Interviewer: What is the target, and where does the binder sit on it?

Designer: It is a tail assembly chaperone from Thermotogae. The site is a largely hydrophobic helical surface and an adjoining loop, with charged residues around the edge. All structures and binding outcomes here are computational estimates, and none has been measured.

Interviewer: The target sequence is: MKHEIITPFYRKTVRINEYNVTFKPLPGSKIFLLSPALKIAPKLEKGGIDLTTEELDAVLSLAEAVIDSWDFGPEKGEVLKVTKENIGLFQFTDLMKILTNSIMMAFPKGELEDFPEGSEKEQKTITKS

The starting minibinder, 63 residues long, is: SEEEKRIEEAAEKIFEELKKLPKGEILVIIAERLMAAVKAGDKVGADLAKALFEKFLEYLDEQ

Predicted starting complex, target first:
């Protein structure tokens, strides 16, 4: 089993607010981004008022590493590039959702395996749409 | 499977208690459970933590 699962190519699309955000696995070389970002979670709930630039950057750096694509952008305009600056445009409650998904992508194994159709990879997102 | 059902039932029960905490604290607890399970090679524990993350995401959407 510890094998040839194509984990680097796994993708999960999640509905965040009115936008679809597609996550990719966190590369093993970037696992060091997890702990600093996780330490910020309690401050995100407080609206981020006490966040330093470095603390916010920790969350944005992890998200940038795992967001593969999205449809985020102005209603009439081009989709924004996936960058730290644009990820930072989400309100803090949405950043909490992004952070949660980013952490999960560090351990994607998942394939949850026994669901080759692909619908399982998006099941939670679909039910919200 | 039977194990998946047990995991989902445990996740539901555990998450009802977690909802009593601030959201940032909930996230930290679930993340620490996942990291500990992965470090220990505990697949059931890791699957449980993932189910808790999914419940947390649903909870955040309800807010």
């Amino acid at each position: 089993m510890k094998h040839e699962i194509i984990t680097p190519f796994y993708r999960k699309t999640v509905r965040i607010n009115e936008y679809n955000v597609t996550f990719k696995p966190l590369p093993g070389s970037k696992i060091f981004l997890l702990s600093p970002a996780l330490k910020i979670a309690p401050k995100l709930e407080k609206g981020g008022i006490d966040l330093t630039t470095e603390e916010l950057d920790a969350v944005l750096s992890l998200a940038e590493a795992v967001i593969d694509s999205w449809d985020f952008g102005p209603e009439k305009g081009e989709v924004l590039k996936v960058t730290k600056e644009n990820i930072g445009l989400f309100q803090f409650t949405d950043l909490m959702k992004i952070l949660t998904n980013s952490i999960m992508m560090a351990f994607p194994k998942g394939e949850l395996e026994d669901f080759p159709e692909g619908s399982e990879k998006e099941q939670k997102t679909i039910t919200k749409s | 499977s039977e194990e998946e059902k047990r995991i989902e039932e445990a996740a539901e029960k555990i998450f009802e208690e977690l909802k009593k905490l601030p959201k940032g604290e909930i996230l930290v607890i679930i993340a620490e459970r996942l990291m500990a399970a992965v470090k220990a090679g505990d697949k059931v524990g890791a699957d449980l933590a993932k189910a808790l993350f999914e419940k947390f995401l649903e909870y955040l959407d309800e807010q």

How do they meet?

Designer: The binder's second helix lies against target L38, A41, I103 and F107, and its first residues hydrogen-bond through their backbone to target E45. Its third helix covers the target surface from M96 to M104 and forms salt bridges with target K12 and K97. Each design is made from the best so far, the reference, and compared with it.

Interviewer: What does L27->W do in the binder's second helix?

Designer: It is predicted to impair binding, so leucine stays. L27 nestles among target A41, L99, T100 and I103. Tryptophan may be too bulky there, but this design cannot be placed reliably on the target, so its contacts are unknown.

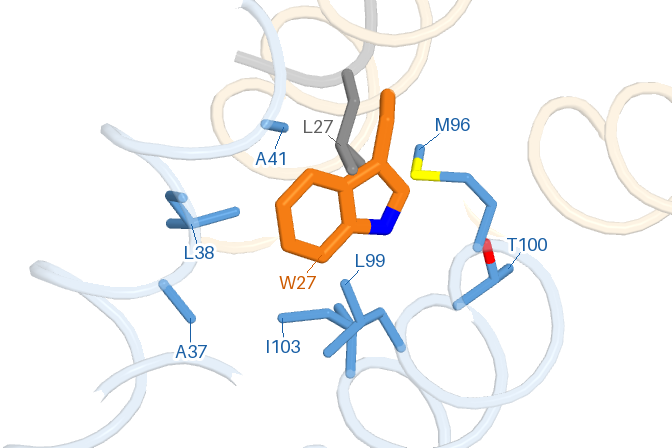
L27->W near target A41, L99, T100 and I103, with the old side chain gray, the new one orange and target residues blue. In every panel, a dashed line is a polar contact in that particular model; the text follows the consensus of the predictions, so the two can differ.

Interviewer: And F53->M, in the third helix?

Designer: That replacement is expected to enhance affinity, and the design becomes the reference. Phenylalanine touches target T100, I103 and M104, whereas methionine here rests only on M104. The contacts alone don't explain the gain, though a flexible chain may fit more easily than a rigid ring.

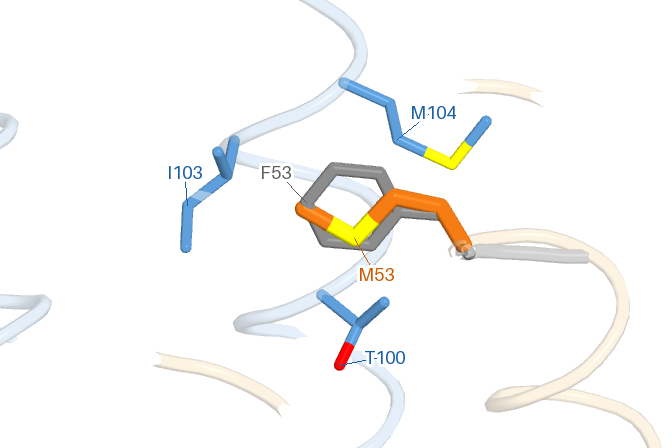
F53->M beside target T100, I103 and M104.

Interviewer: How does L27->I fare?

Designer: It is expected to reduce affinity and is not kept. Isoleucine retains leucine's contacts with target L99, T100 and I103 and adds M96, while binder K23 stops resting against target E45. Branching next to the backbone perhaps suits this helical position less well, despite the added contact.

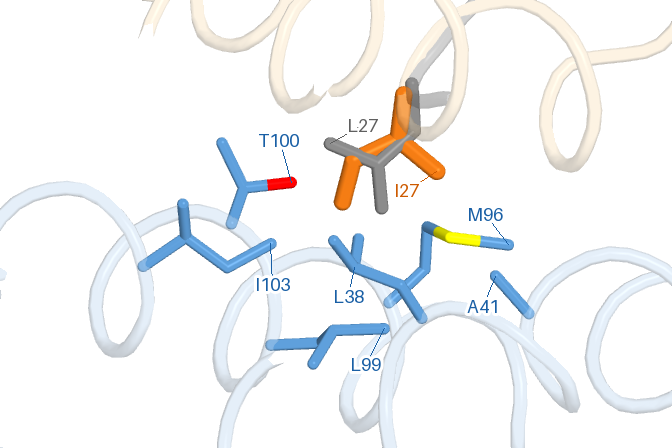
L27->I among target M96, L99, T100 and I103.

Interviewer: What about L34->P, further along that helix?

Designer: The prediction is that it greatly impairs binding, so L34 remains. Both residues touch target F107, but binder E54 loses its salt bridge to target K12. Proline lacks the backbone hydrogen that a helix needs, and probably distorts this one.

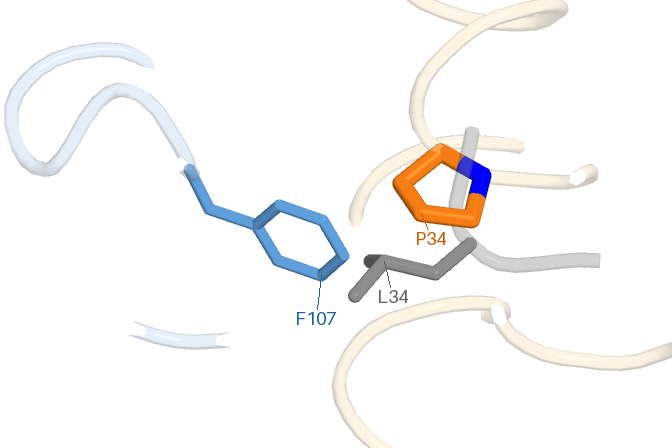
L34->P next to target F107.

Interviewer: What happens with D61->H, near the binder's end?

Designer: It is predicted to impair binding, and the reference stands. Aspartate forms a salt bridge with target K97, which histidine only grazes. A mostly neutral side chain is presumably a poor substitute, even though binder K50 gains a hydrogen bond to the backbone of target P108.

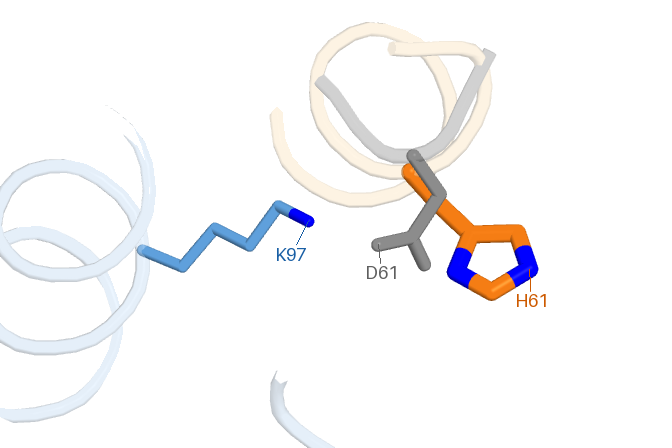
D61->H beside target K97.

Interviewer: How about K23->A together with K43->R?

Designer: The pair is predicted to improve binding, and both are carried forward. Alanine keeps the backbone hydrogen bond to target E45, which needs no lysine side chain. In the third helix, arginine rests against target E113, where lysine only brushes L112 and E113. Binder V28 also gains contact with target P42. Neither replacement can be credited alone.

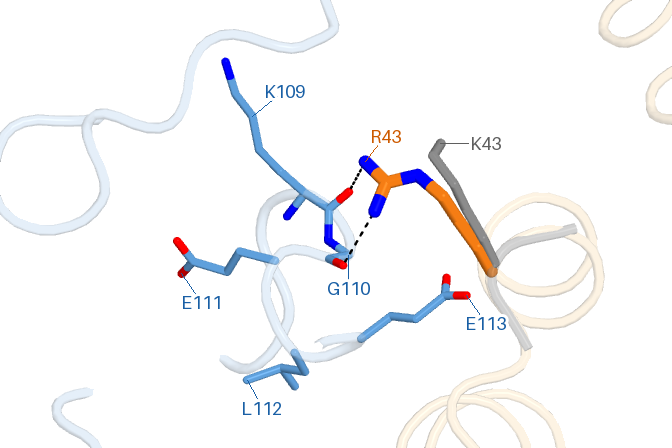
K43->R near target K109, L112 and E113.

Interviewer: And P22->T, in the loop before the second helix?

Designer: It is expected to reduce affinity sharply, so proline stays. Threonine hydrogen-bonds to target E45, which proline hardly reaches, but binder A23 loses its packing against that glutamate. Proline may hold the loop in a shape worth more than the new bond.

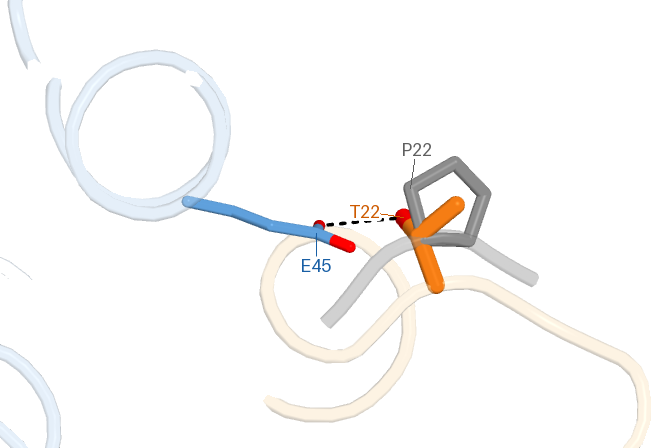
P22->T beside target E45.

Interviewer: What comes of E4->Y in the binder's first helix?

Designer: Predicted affinity is essentially unchanged, and the reference keeps glutamate. It has no stable contact with the target here, and tyrosine merely skims target E111, so the position seems peripheral.

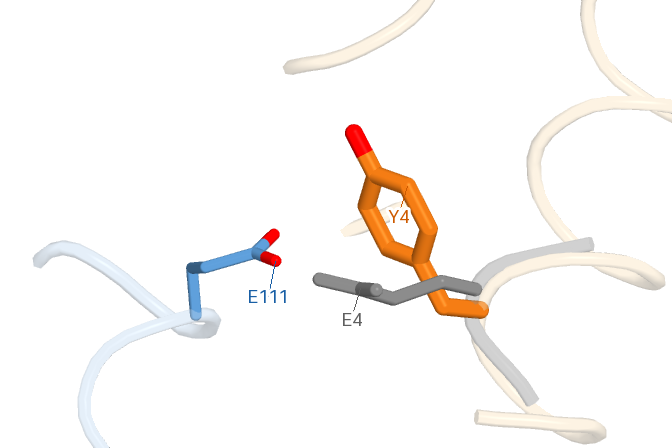
E4->Y near target E111, with the old binder laid onto the new pose.

Interviewer: What does R43->G do?

Designer: This replacement is predicted to impair binding, so arginine is retained. Glycine gives up the contact with target E113, and binder A23 loses its packing on target E45. That suggests a side chain is useful here, either to reach the target or to steady a helix that glycine would loosen.

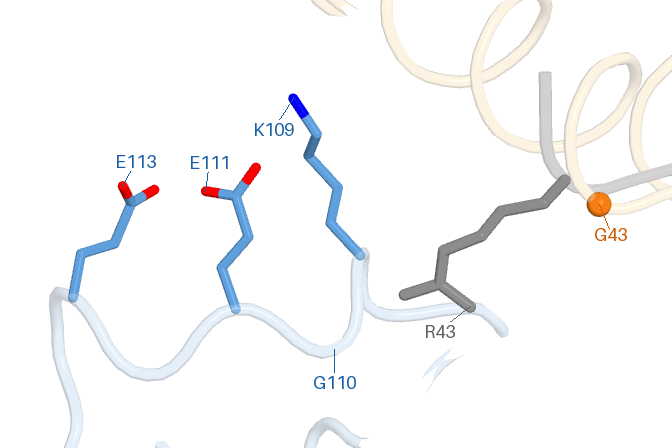
R43->G near target K109, G110, E111 and E113.

Interviewer: And L60->W combined with D61->A?

Designer: Together they are expected to reduce affinity greatly, and both are dropped. Tryptophan keeps leucine's contacts with target M96 and K97, reaches E45 and T93, and hydrogen-bonds to the T93 backbone. However, alanine forfeits the K97 salt bridge, the binder shifts, and its L57 leaves target N101. Added bulk, lost charge or both could be responsible.

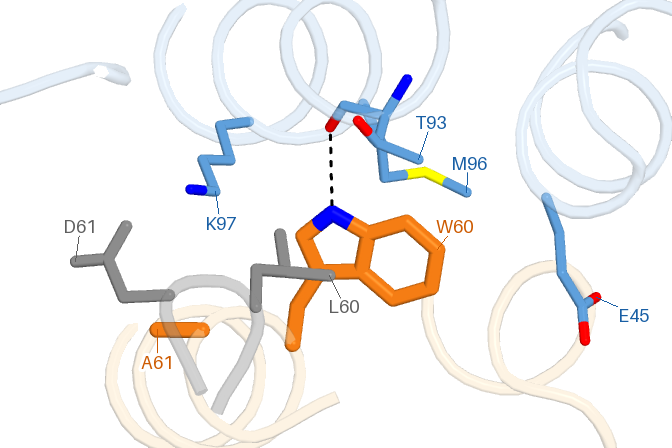
L60->W and D61->A with target E45, T93, M96 and K97.

Interviewer: How does K50->R turn out, in the third helix?

Designer: It is expected to enhance affinity, giving a new reference. Arginine preserves lysine's hydrogen bond to the backbone of target F107, but lies against K109 instead of F107. Its longer side chain and broad, hydrogen-donating tip may fit this target loop better.

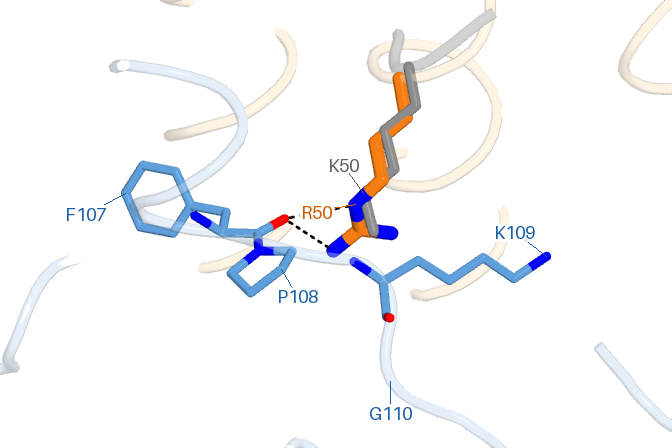
K50->R beside target F107, P108, K109 and G110.

Interviewer: What about M53->L?

Designer: Binding is predicted to stay about the same, so methionine remains. In this reference it touches target I103 and M104, while leucine touches T100 and M104. Either medium-sized hydrophobic side chain appears to serve.

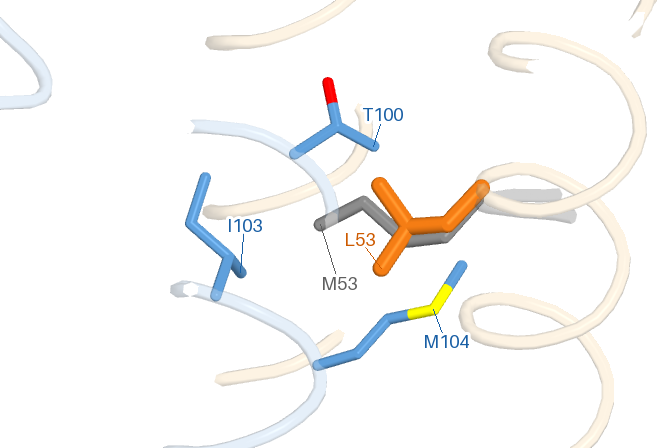
M53->L with target T100, I103 and M104.

Interviewer: What follows from P22->A with L60->E?

Designer: They are predicted to impair binding severely, and neither is kept. Alanine, like proline, scarcely meets target E45. Glutamate holds on to target K97 but loses M96, and binder L27, V28 and L57 lose target A41, P42 and K97, respectively. A charge on a hydrophobic patch and a looser loop are both plausible causes.

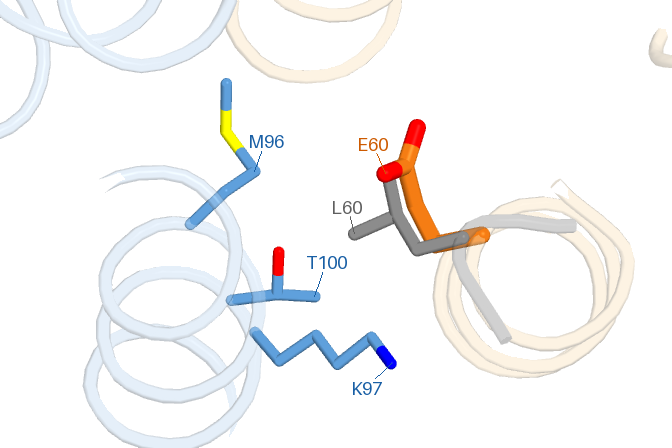
L60->E near target M96, K97 and T100.

Interviewer: And V38->F with L60->R?

Designer: This design is expected to reduce affinity by a wide margin, so the reference holds. In the second helix, phenylalanine adds target L112 to valine's contact with F107. Arginine leaves target K97 and only grazes M96, while binder F56 also loses M96. Repulsion from K97 may contribute, but the replacements cannot be judged separately.

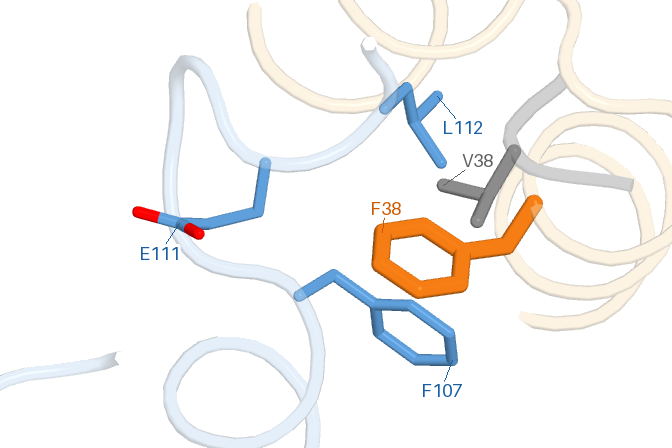
V38->F beside target F107, E111 and L112.

Interviewer: How do L34->M and M53->V do together?

Designer: They are predicted to impair binding and are set aside. Methionine adds target I103 to leucine's contact with F107, and valine keeps position 53 against I103 and M104. Binder L27, though, trades target L99 and I103 for L38. The central packing seems to rearrange unfavorably, and either replacement could cause that.

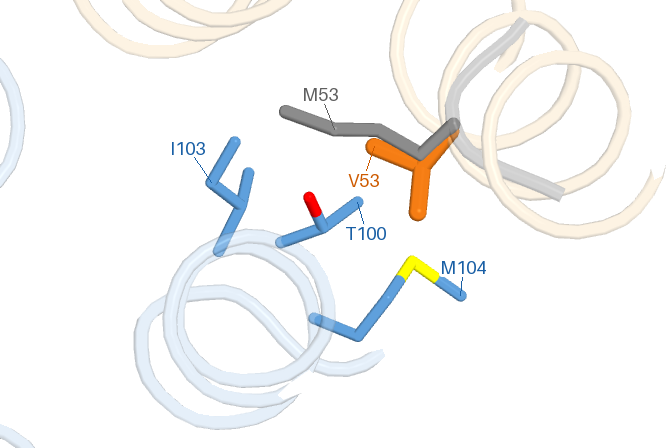
M53->V among target T100, I103 and M104.

Interviewer: What about G24->S with E54->Y?

Designer: The pair is expected to reduce affinity steeply and is not adopted. Serine keeps the backbone hydrogen bond to target E45, adds a side-chain one, and touches A41 and P42. Tyrosine stays against target M104 but loses the K12 salt bridge, and binder L27 and V28 lose target A41 and P42. Serine may crowd the spot where glycine fits, or the missing charge may matter more.

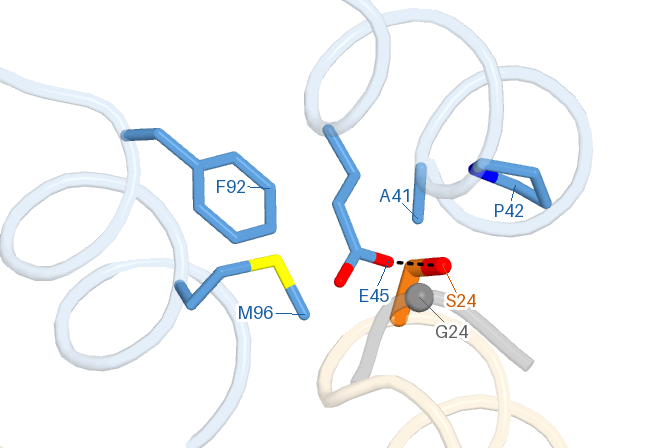
G24->S near target A41, P42 and E45.

Interviewer: Which design is best overall?

Designer: The one carrying F53->M, K23->A, K43->R and K50->R, which together are predicted to improve binding greatly over the start. Its interface is modelled with confidence, and its sequence is: SEEEKRIEEAAEKIFEELKKLPAGEILVIIAERLMAAVKAGDRVGADLARALMEKFLEYLDEQ

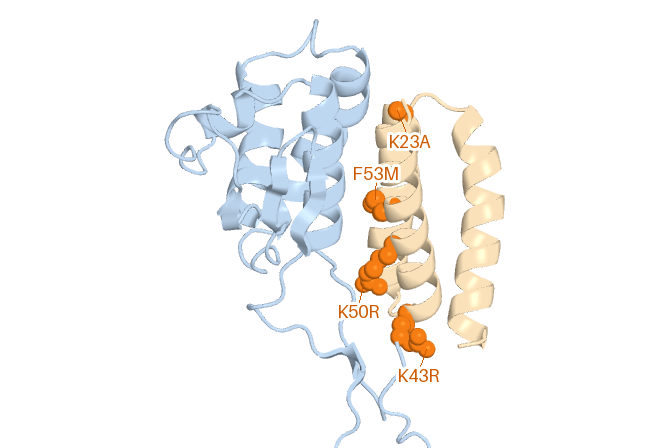
The whole final complex, with the target pale blue, the binder pale orange and side chains that differ from the start as orange spheres.

Interviewer: So what does this target want from a binder?

Designer: The predictions favor a hydrophobic center of mostly moderate-sized side chains. At binder position 27, among target A41, L99, T100 and I103, they prefer leucine to isoleucine or tryptophan. At 53, against target M104, they prefer methionine or leucine to phenylalanine. Binder L34, M35 and V38 surround target F107, while binder F56, L57 and L60 cover the patch around target M96, K97 and T100.

At the edge, they favor acidic binder residues at 54 and 61 facing target K12 and K97, and arginine at 50 bonding to the backbone of target F107. Binder P22 and small residues at 23 and 24 appear to suit the backbone hydrogen bonds to target E45. Arginine is preferred to glycine at binder position 43, although its contact with target E113 does not persist in the final model.

They disfavor proline within the second helix and removal of the salt bridges. Bulky or charged residues at 60 also look risky, though the evidence there, as at 24 and 54, comes only from paired replacements. Above all, the predictions favor preserving the central packing over adding contacts that disturb it.